# Mutating a nanobody against Ruminococcus gnavus acyl carrier protein

The starting design is a 122-residue nanobody (VHH) modelled on a largely helical face of acyl carrier protein from Ruminococcus gnavus.

Target: MRYRNMEIENEIRKIVCSHVDVVLDPDKIQNNGTFDLLGINSINFIRIIIELEEKYSCEFDIDMLSFDAYPNFGEFVKYVKSIVPEN

Starting nanobody: EVQLQASGGGLVQAGGSLRLSCAASGSILYIAAMAWYRQSPGKERELVAKSTEIRTTYADSVKGRFTISNDAAKNTVDLQMNSLKPEDTAVYYCNASVIREVGGRLYRATVWGQGTQVTVSS

Structure prediction before any mutation:
Amino acid sequence: MRYRNMEIENEIRKIVCSHVDVVLDPDKIQNNGTFDLLGINSINFIRIIIELEEKYSCEFDIDMLSFDAYPNFGEFVKYVKSIVPEN
Amino acid sequence: EVQLQASGGGLVQAGGSLRLSCAASGSILYIAAMAWYRQSPGKERELVAKSTEIRTTYADSVKGRFTISNDAAKNTVDLQMNSLKPEDTAVYYCNASVIREVGGRLYRATVWGQGTQVTVSS
């Protein structure tokens, strides 16, 4: 579980970086960083969500589809981990 | 509200080609997926082809013969059907998974179009 959870966080970082136009190192995204500093908008955020839902066979709650729902990146990671199916 | 309009069906000889088109209209923020399904009499509706931003999926029975393509600017998805066989005879339905924004809130919707008959004669 702990090893799997670190793997999920690494995948989230990669997927986020793949949808922003700026060149980013996934390891440099700070947990207390906000999405507007990453060049996130409503469209590329939805793309991130859809890719995560497809990868992990999960579905975000409708209130969680906006990046405004997340105070920072760390809270986004926490939410995604909470909805990814066990095993 | 979101609506899908399908067109392009008809009767064709085996070995021939048809192009189906499906247009989405209404209050759409983002189209997450567009797909074609088909249903033959006495059978369940089956996926034929699905397109998302990151992948395209085909039923094994149509791989190499059918091509799905989309135009996000026009909110359309087409299905080019080549080398048609009598077993491709079915009612074809388009389907879309969309994100809507209404009054500042986001909503998911899954929408089906009307069927269009494809008949392949031998």
């Amino acid at each position: 579980m702990r090893y799997r959870n670190m793997e999920i966080e690494n995948e989230i970082r990669k997927i986020v970086c793949s949808h922003v136009d700026v060149v980013l190192d996934p390891d440099k995204i700070q947990n207390n960083g906000t999405f507007d500093l990453l060049g996130i908008n409503s469209i590329n955020f939805i793309r991130i969500i859809i890719e995560l839902e497809e990868k992990y066979s999960c579905e975000f709650d409708i209130d969680m589809l906006s990046f405004d729902a997340y105070p920072n990146f760390g809270e986004f990671v926490k939410y995604v981990k909470s909805i990814v199916p066990e095993n | 509200e979101v609506q899908l309009q399908a067109s392009g069906g008809g009767l064709v000889q085996a070995g021939g080609s048809l192009r189906l088109s499906c247009a989405a209209s209404g209050s759409i923020l983002y189209i997450a997926a567009m797909a074609w399904y088909r249903q033959s009499p006495g059978k369940e509706r089956e996926l034929v082809a699905k397109s998302t931003e990151i992948r395209t999926t085909y039923a094994d029975s149509v791989k190499g013969r059918f091509t799905i393509s989309n135009d996000a600017a026009k909110n359309t998805v087409d299905l080019q059907m080549n080398s048609l066989k009598p077993e491709d005879t079915a009612v074809y339905y388009c389907n879309a998974s969309v994100i809507r924004e209404v009054g500042g809130r986001l909503y998911r919707a899954t929408v089906w179009g009307q069927g269009t008959q494809v008949t392949v004669s031998s």

Numbering runs sequentially along each chain, without an antibody scheme. The nanobody's CDR1 lies over the target's I43, I46, R47 and I50, and CDR2 meets the target's R47, E51 and E54. CDR3 reaches from the target's I46 and E53 to a loop carrying E59, F60, D63 and L65.

All structures and binding outcomes here are computed, not measured. Every mutation is in the nanobody, and each variant is compared with its parent, the best design so far.

## 1. T52V

T52 in CDR2 only grazes the target's E54. As a result of T52V, predicted affinity falls, and the parent stays. The variant has no reliable pose. Valine resembles threonine in shape but lacks the hydroxyl, which may matter beside a carboxylate.

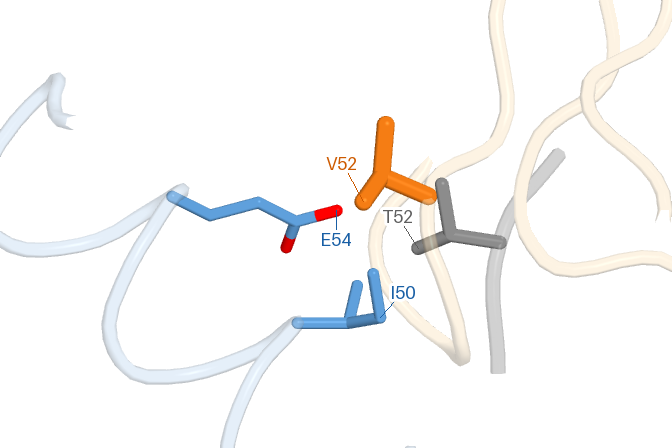
T52V overlaid on the parent's pose near target I50 and E54, with the old side chain gray, the new one orange and target residues blue. Here and below, any dashes link polar atoms that lie close in one sampled model; the discussion ignores those that don't recur across predictions.

## 2. R108Y

R108 in CDR3 forms salt bridges with the target's E53 and E59, packs against its E59 and L65, and hydrogen-bonds to its F60 backbone. Predicted binding drops with R108Y, so the mutation is discarded. No convincing complex emerges, plausibly because tyrosine offers the glutamates no positive charge.

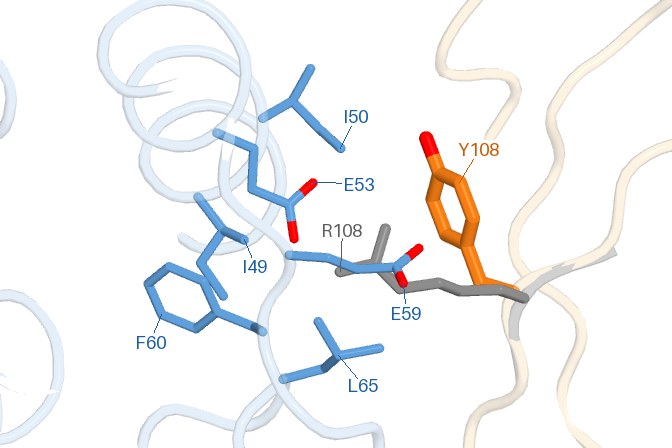
R108Y overlaid on the parent's pose near target E53, E59, F60 and L65.

## 3. R108V

The same arginine, paired with the target's E53 and E59, becomes a small branched hydrophobe. Per the model, R108V probably lowers affinity, and R108 stays. The pose is again uncertain. Valine has neither the reach nor the hydrogen-bond donors to stand in for arginine.

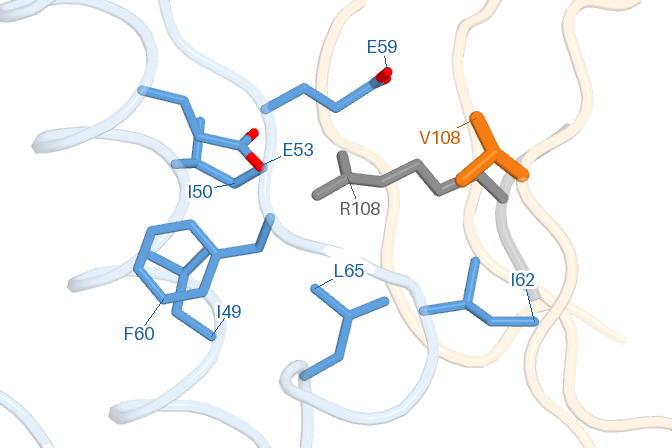
R108V overlaid on the parent's pose near target E53, E59, F60 and L65.

## 4. L106P

L106 in CDR3 rests against the target's L65. The computed verdict on L106P is a roughly equivalent binder, so the parent is unchanged. Proline still touches target L65, suggesting that its nonpolar ring can do leucine's job.

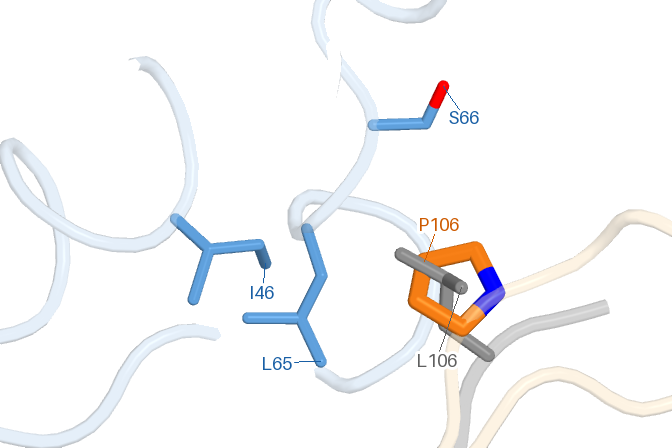
L106P beside target I46, L65 and S66.

## 5. L106G

Here the leucine touching target L65 loses its side chain altogether. Predicted affinity declines as a result of L106G, which is not kept. The model cannot place this variant with confidence. Unlike proline, glycine leaves little to pack with and may also loosen the loop.

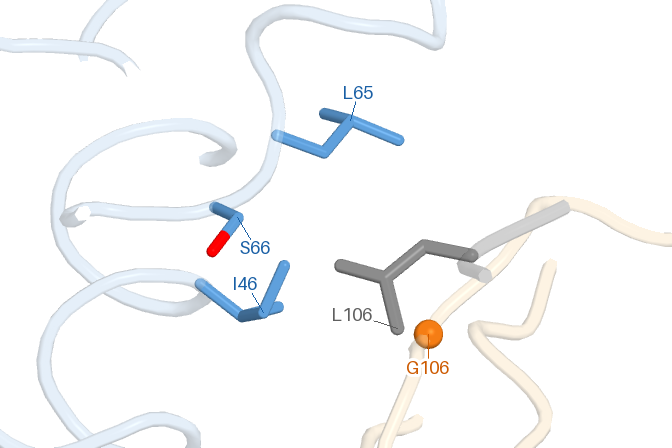
L106G beside target I46, L65 and S66.

## 6. L29Y/Y30M

In CDR1, L29 touches the target's I43, while Y30 lies across its I46, R47 and I50. Given L29Y/Y30M, modelled binding drops, and both mutations are left behind. There is no dependable pose. Losing the broad ring at 30 could be responsible, but so could the tyrosine at 29.

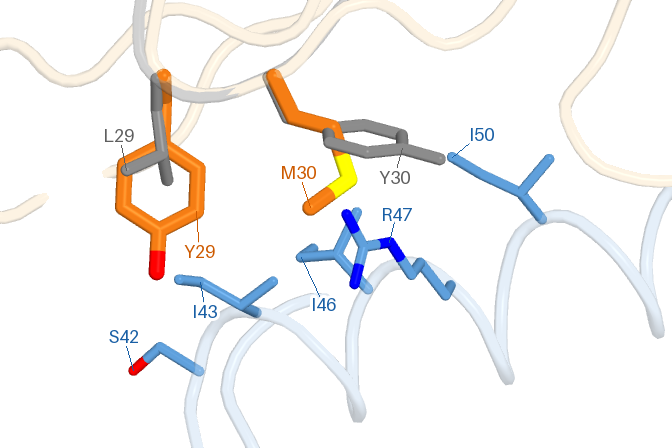
L29Y/Y30M beside target S42, I43, I46, R47 and I50.

## 7. E53D/T57S

The nanobody's E53 in CDR2 forms a salt bridge with target R47, and its T57 has no steady contact. Per the model, E53D/T57S probably leaves affinity about level, and the parent stands. The shorter aspartate only brushes target R47, while serine makes no lasting contact. That salt bridge may contribute little in this parent.

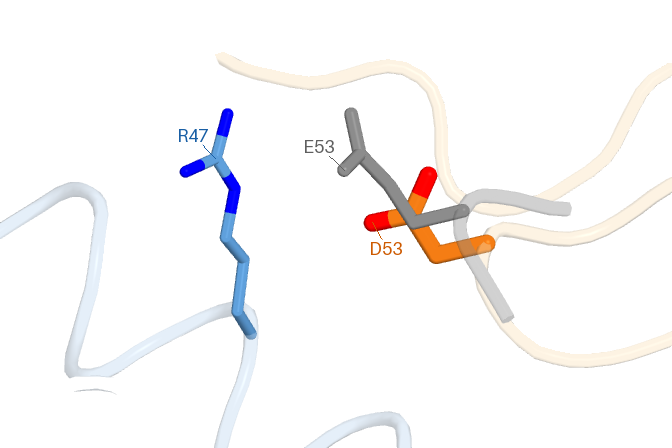
E53D beside target R47.

## 8. Y30S/R108E

Nanobody Y30 covers the target's I46, R47 and I50, and R108 pairs with the target's E53 and E59. The predicted verdict on Y30S/R108E is an impaired binder, and neither mutation carries forward. No trustworthy pose results. Serine gives up the ring and glutamate puts a negative charge among acids, so either could be to blame.

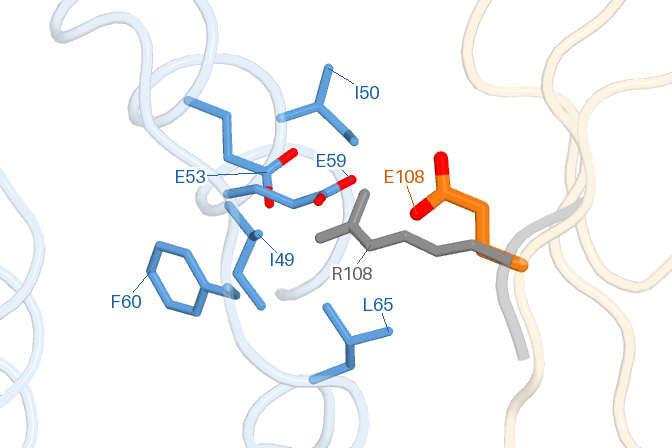
R108E overlaid on the parent's pose near target E53, E59, F60 and L65.

## 9. L29F

L29 in CDR1 reaches only the target's I43. As a result of L29F, predicted affinity increases, and this variant becomes the parent. Phenylalanine spans the target's S42, I43 and I46, and nanobody L106 now reaches target I46 too. The larger ring appears to cover the hydrophobic helix surface more fully.

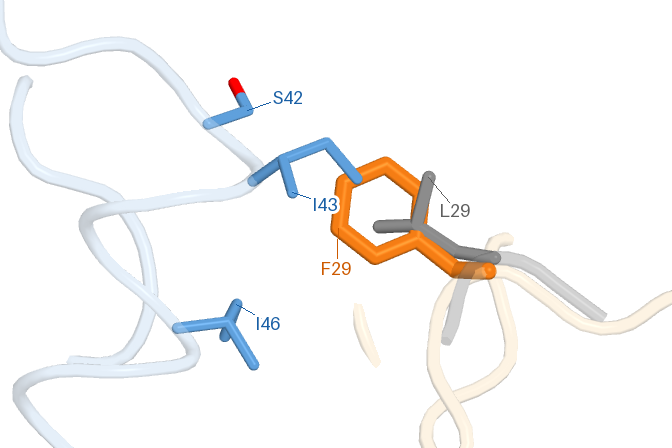
L29F beside target S42, I43 and I46.

## 10. F29S/R108W

F29 covers the target's S42, I43 and I46, while R108 holds its E53, E59 and F60 backbone. Modelled binding drops sharply with F29S/R108W, so the parent is retained. The complex cannot be placed reliably. Serine removes hydrophobic surface and tryptophan removes charge, and their effects cannot be separated.

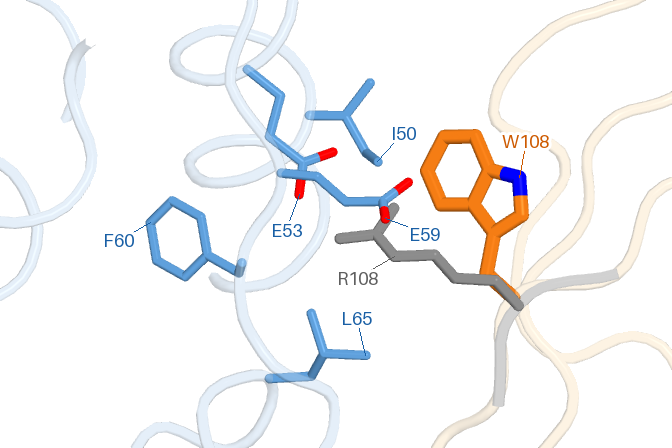
R108W overlaid on the parent's pose near target E53, E59, F60 and L65.

## 11. T56I/L106F

T56 in CDR2 has no steady target contact, and L106 touches the target's I46 and L65. Per the model, T56I/L106F probably boosts affinity, and both mutations enter the parent. I56 makes no steady contact either, whereas F106 adds the target's S66 to leucine's partners. Nanobody Y30 picks up target I43, and nanobody E53 loses its packing against target R47 but keeps the salt bridge. Broader packing by phenylalanine is a plausible cause, though this pair alone cannot show it.

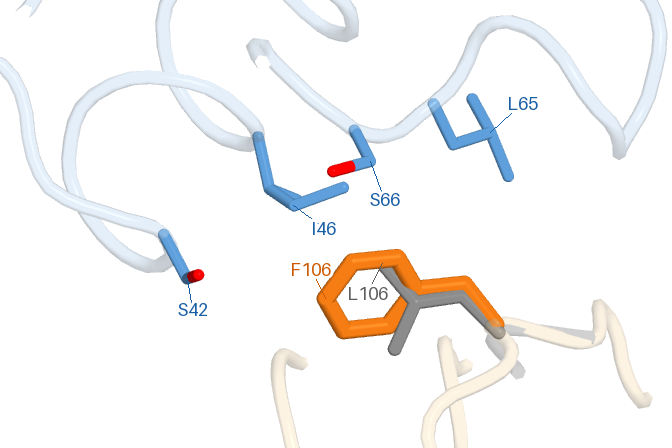
L106F beside target S42, I46, L65 and S66.

## 12. I54Q

The nanobody's I54 in CDR2 presses against the target's E51 and E54. The computed verdict on I54Q is a greatly improved binder, which becomes the parent. Glutamine packs against target E51 alone. Elsewhere, F106 gains target S42, and R108 loses its salt bridge to target E59. These contacts do not explain so large a gain, but a long polar side chain may suit the acidic surroundings better than a hydrophobe.

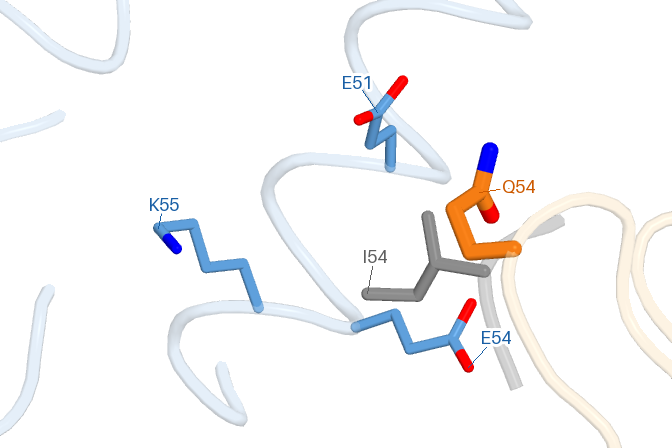
I54Q beside target E51, E54 and K55.

## 13. R108S

R108 now forms a salt bridge with target E53, packs against target E59 and hydrogen-bonds to the target's F60 backbone. As a result of R108S, predicted affinity falls steeply, and arginine stays. The variant lacks a credible pose. Polarity alone seems insufficient, since aromatic, aliphatic and small polar replacements all fare worse than the long, charged arginine.

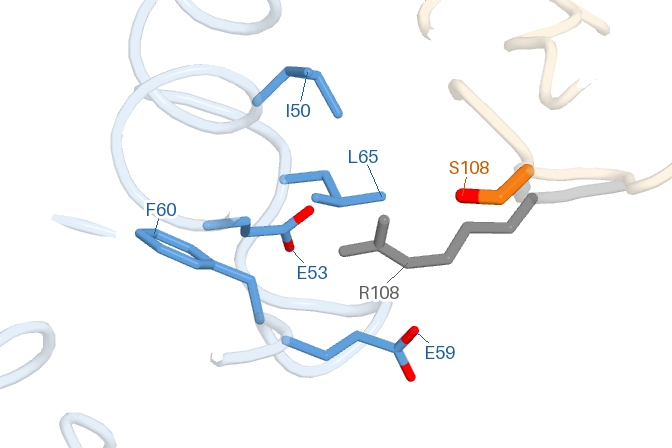
R108S overlaid on the parent's pose near target E53, E59, F60 and L65.

## 14. Q54L

Nanobody Q54 lies against the target's E51. Given Q54L, predicted binding drops a long way, so glutamine is kept. Leucine touches the target's E51 and E54, as isoleucine did. The extra contact probably hurts because it crowds carboxylates with a group that cannot hydrogen-bond.

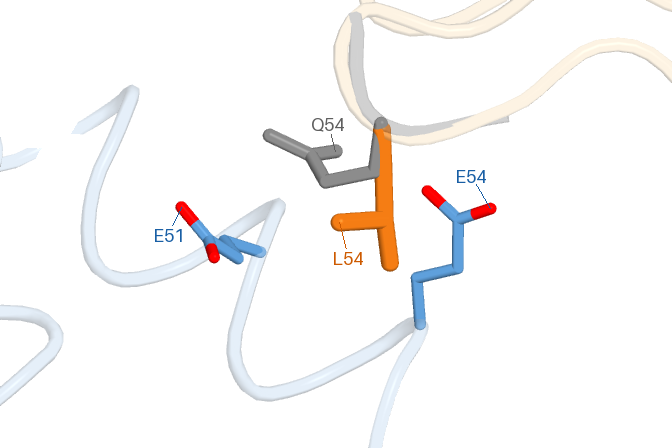
Q54L beside target E51 and E54.

## 15. F106L

F106 sits against the target's S42, I46 and L65. Per the model, reverting it with F106L probably lowers affinity, and the parent holds. Leucine keeps target I46 and L65 but misses S42, and a new hydrogen bond from Q54 to target E51 does not compensate. With I56 still present, this isolates a benefit from phenylalanine, likely through its wider reach.

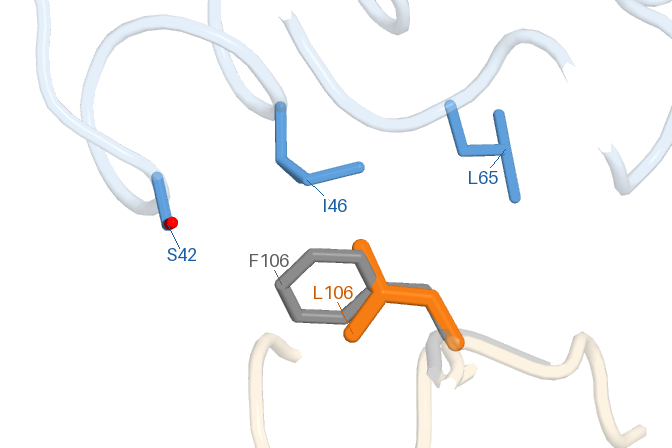
F106L beside target S42, I46 and L65.

## 16. F29L

F29 spans the target's S42, I43 and I46. The predicted verdict on the F29L reversion is a weaker binder, so phenylalanine remains. Leucine touches only target I43. Nanobody Y30 loses target I43 and F106 loses target S42, although R108 regains its salt bridge to target E59. The ring at 29 seems to help neighboring aromatics settle onto the helix.

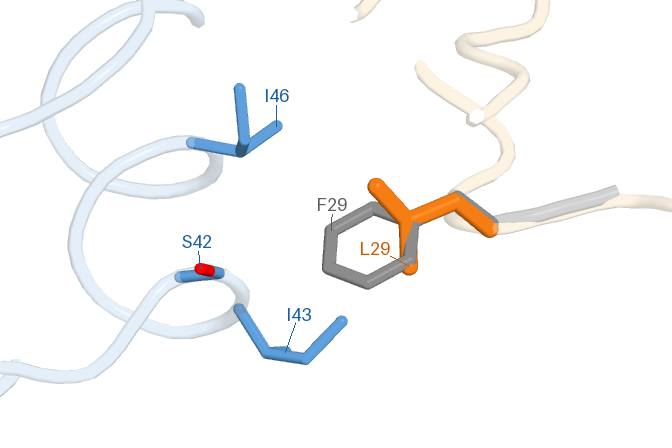
F29L beside target S42, I43 and I46.

## 17. E53D/Q54N

Nanobody E53 pairs with target R47, and Q54 rests on target E51. As a result of shortening both with E53D/Q54N, predicted affinity decreases, and the parent stays. D53 keeps the salt bridge, while N54 packs against the target's E51 and E54 and hydrogen-bonds to the latter. Nanobody R55 loses its salt bridge to target E54, and R108 regains one to target E59. Asparagine may compete with R55, but neither mutation is tested alone.

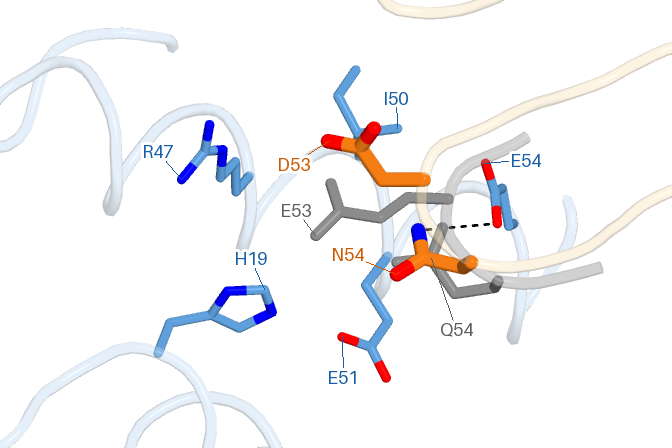
E53D/Q54N beside target R47, E51 and E54.

## What this target wants

The best design is variant 12, which carries L29F/I54Q/T56I/L106F. It has a confidently modelled interface and is predicted to bind far better than the start.

Final nanobody: EVQLQASGGGLVQAGGSLRLSCAASGSIFYIAAMAWYRQSPGKERELVAKSTEQRITYADSVKGRFTISNDAAKNTVDLQMNSLKPEDTAVYYCNASVIREVGGRFYRATVWGQGTQVTVSS

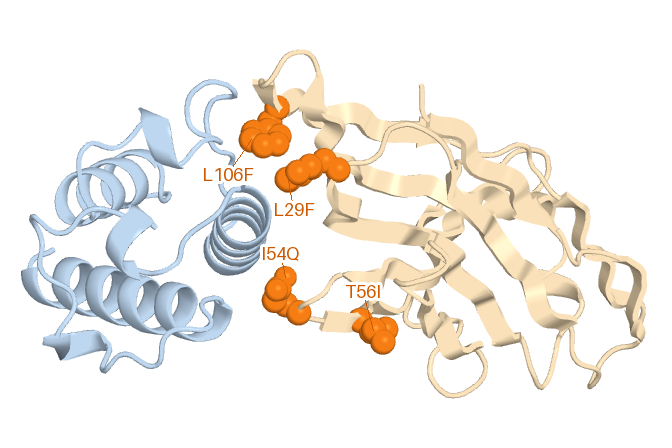
The final complex, with the target pale blue, the nanobody pale orange and side chains that differ from the start as orange spheres.

The predictions favor broad nonpolar coverage of the target's S42, I43, I46, I50 and L65. Phenylalanine beats leucine at nanobody positions 29 and 106, and glycine at 106 does poorly. Nanobody Y30, A32 and I99 complete this patch, though none is tested alone. Any contribution from I56 is unresolved.

Around that patch, the predictions favor polar and charged partners for the target's acids. Nanobody 108 wants arginine, reaching the target's E53, E59 and F60 backbone. Nanobody 54 does best with glutamine beside target E51, and 52 prefers threonine, which hydrogen-bonds to target E54 in the final model. Salt bridges from nanobody E53, R55 and R105 to target R47, E54 and D63, respectively, are also present, with their individual value unproven.

The changes to avoid, by these predictions, are replacing R108, shrinking the phenylalanines, and putting aliphatic side chains at 52 or 54 against the target's glutamates.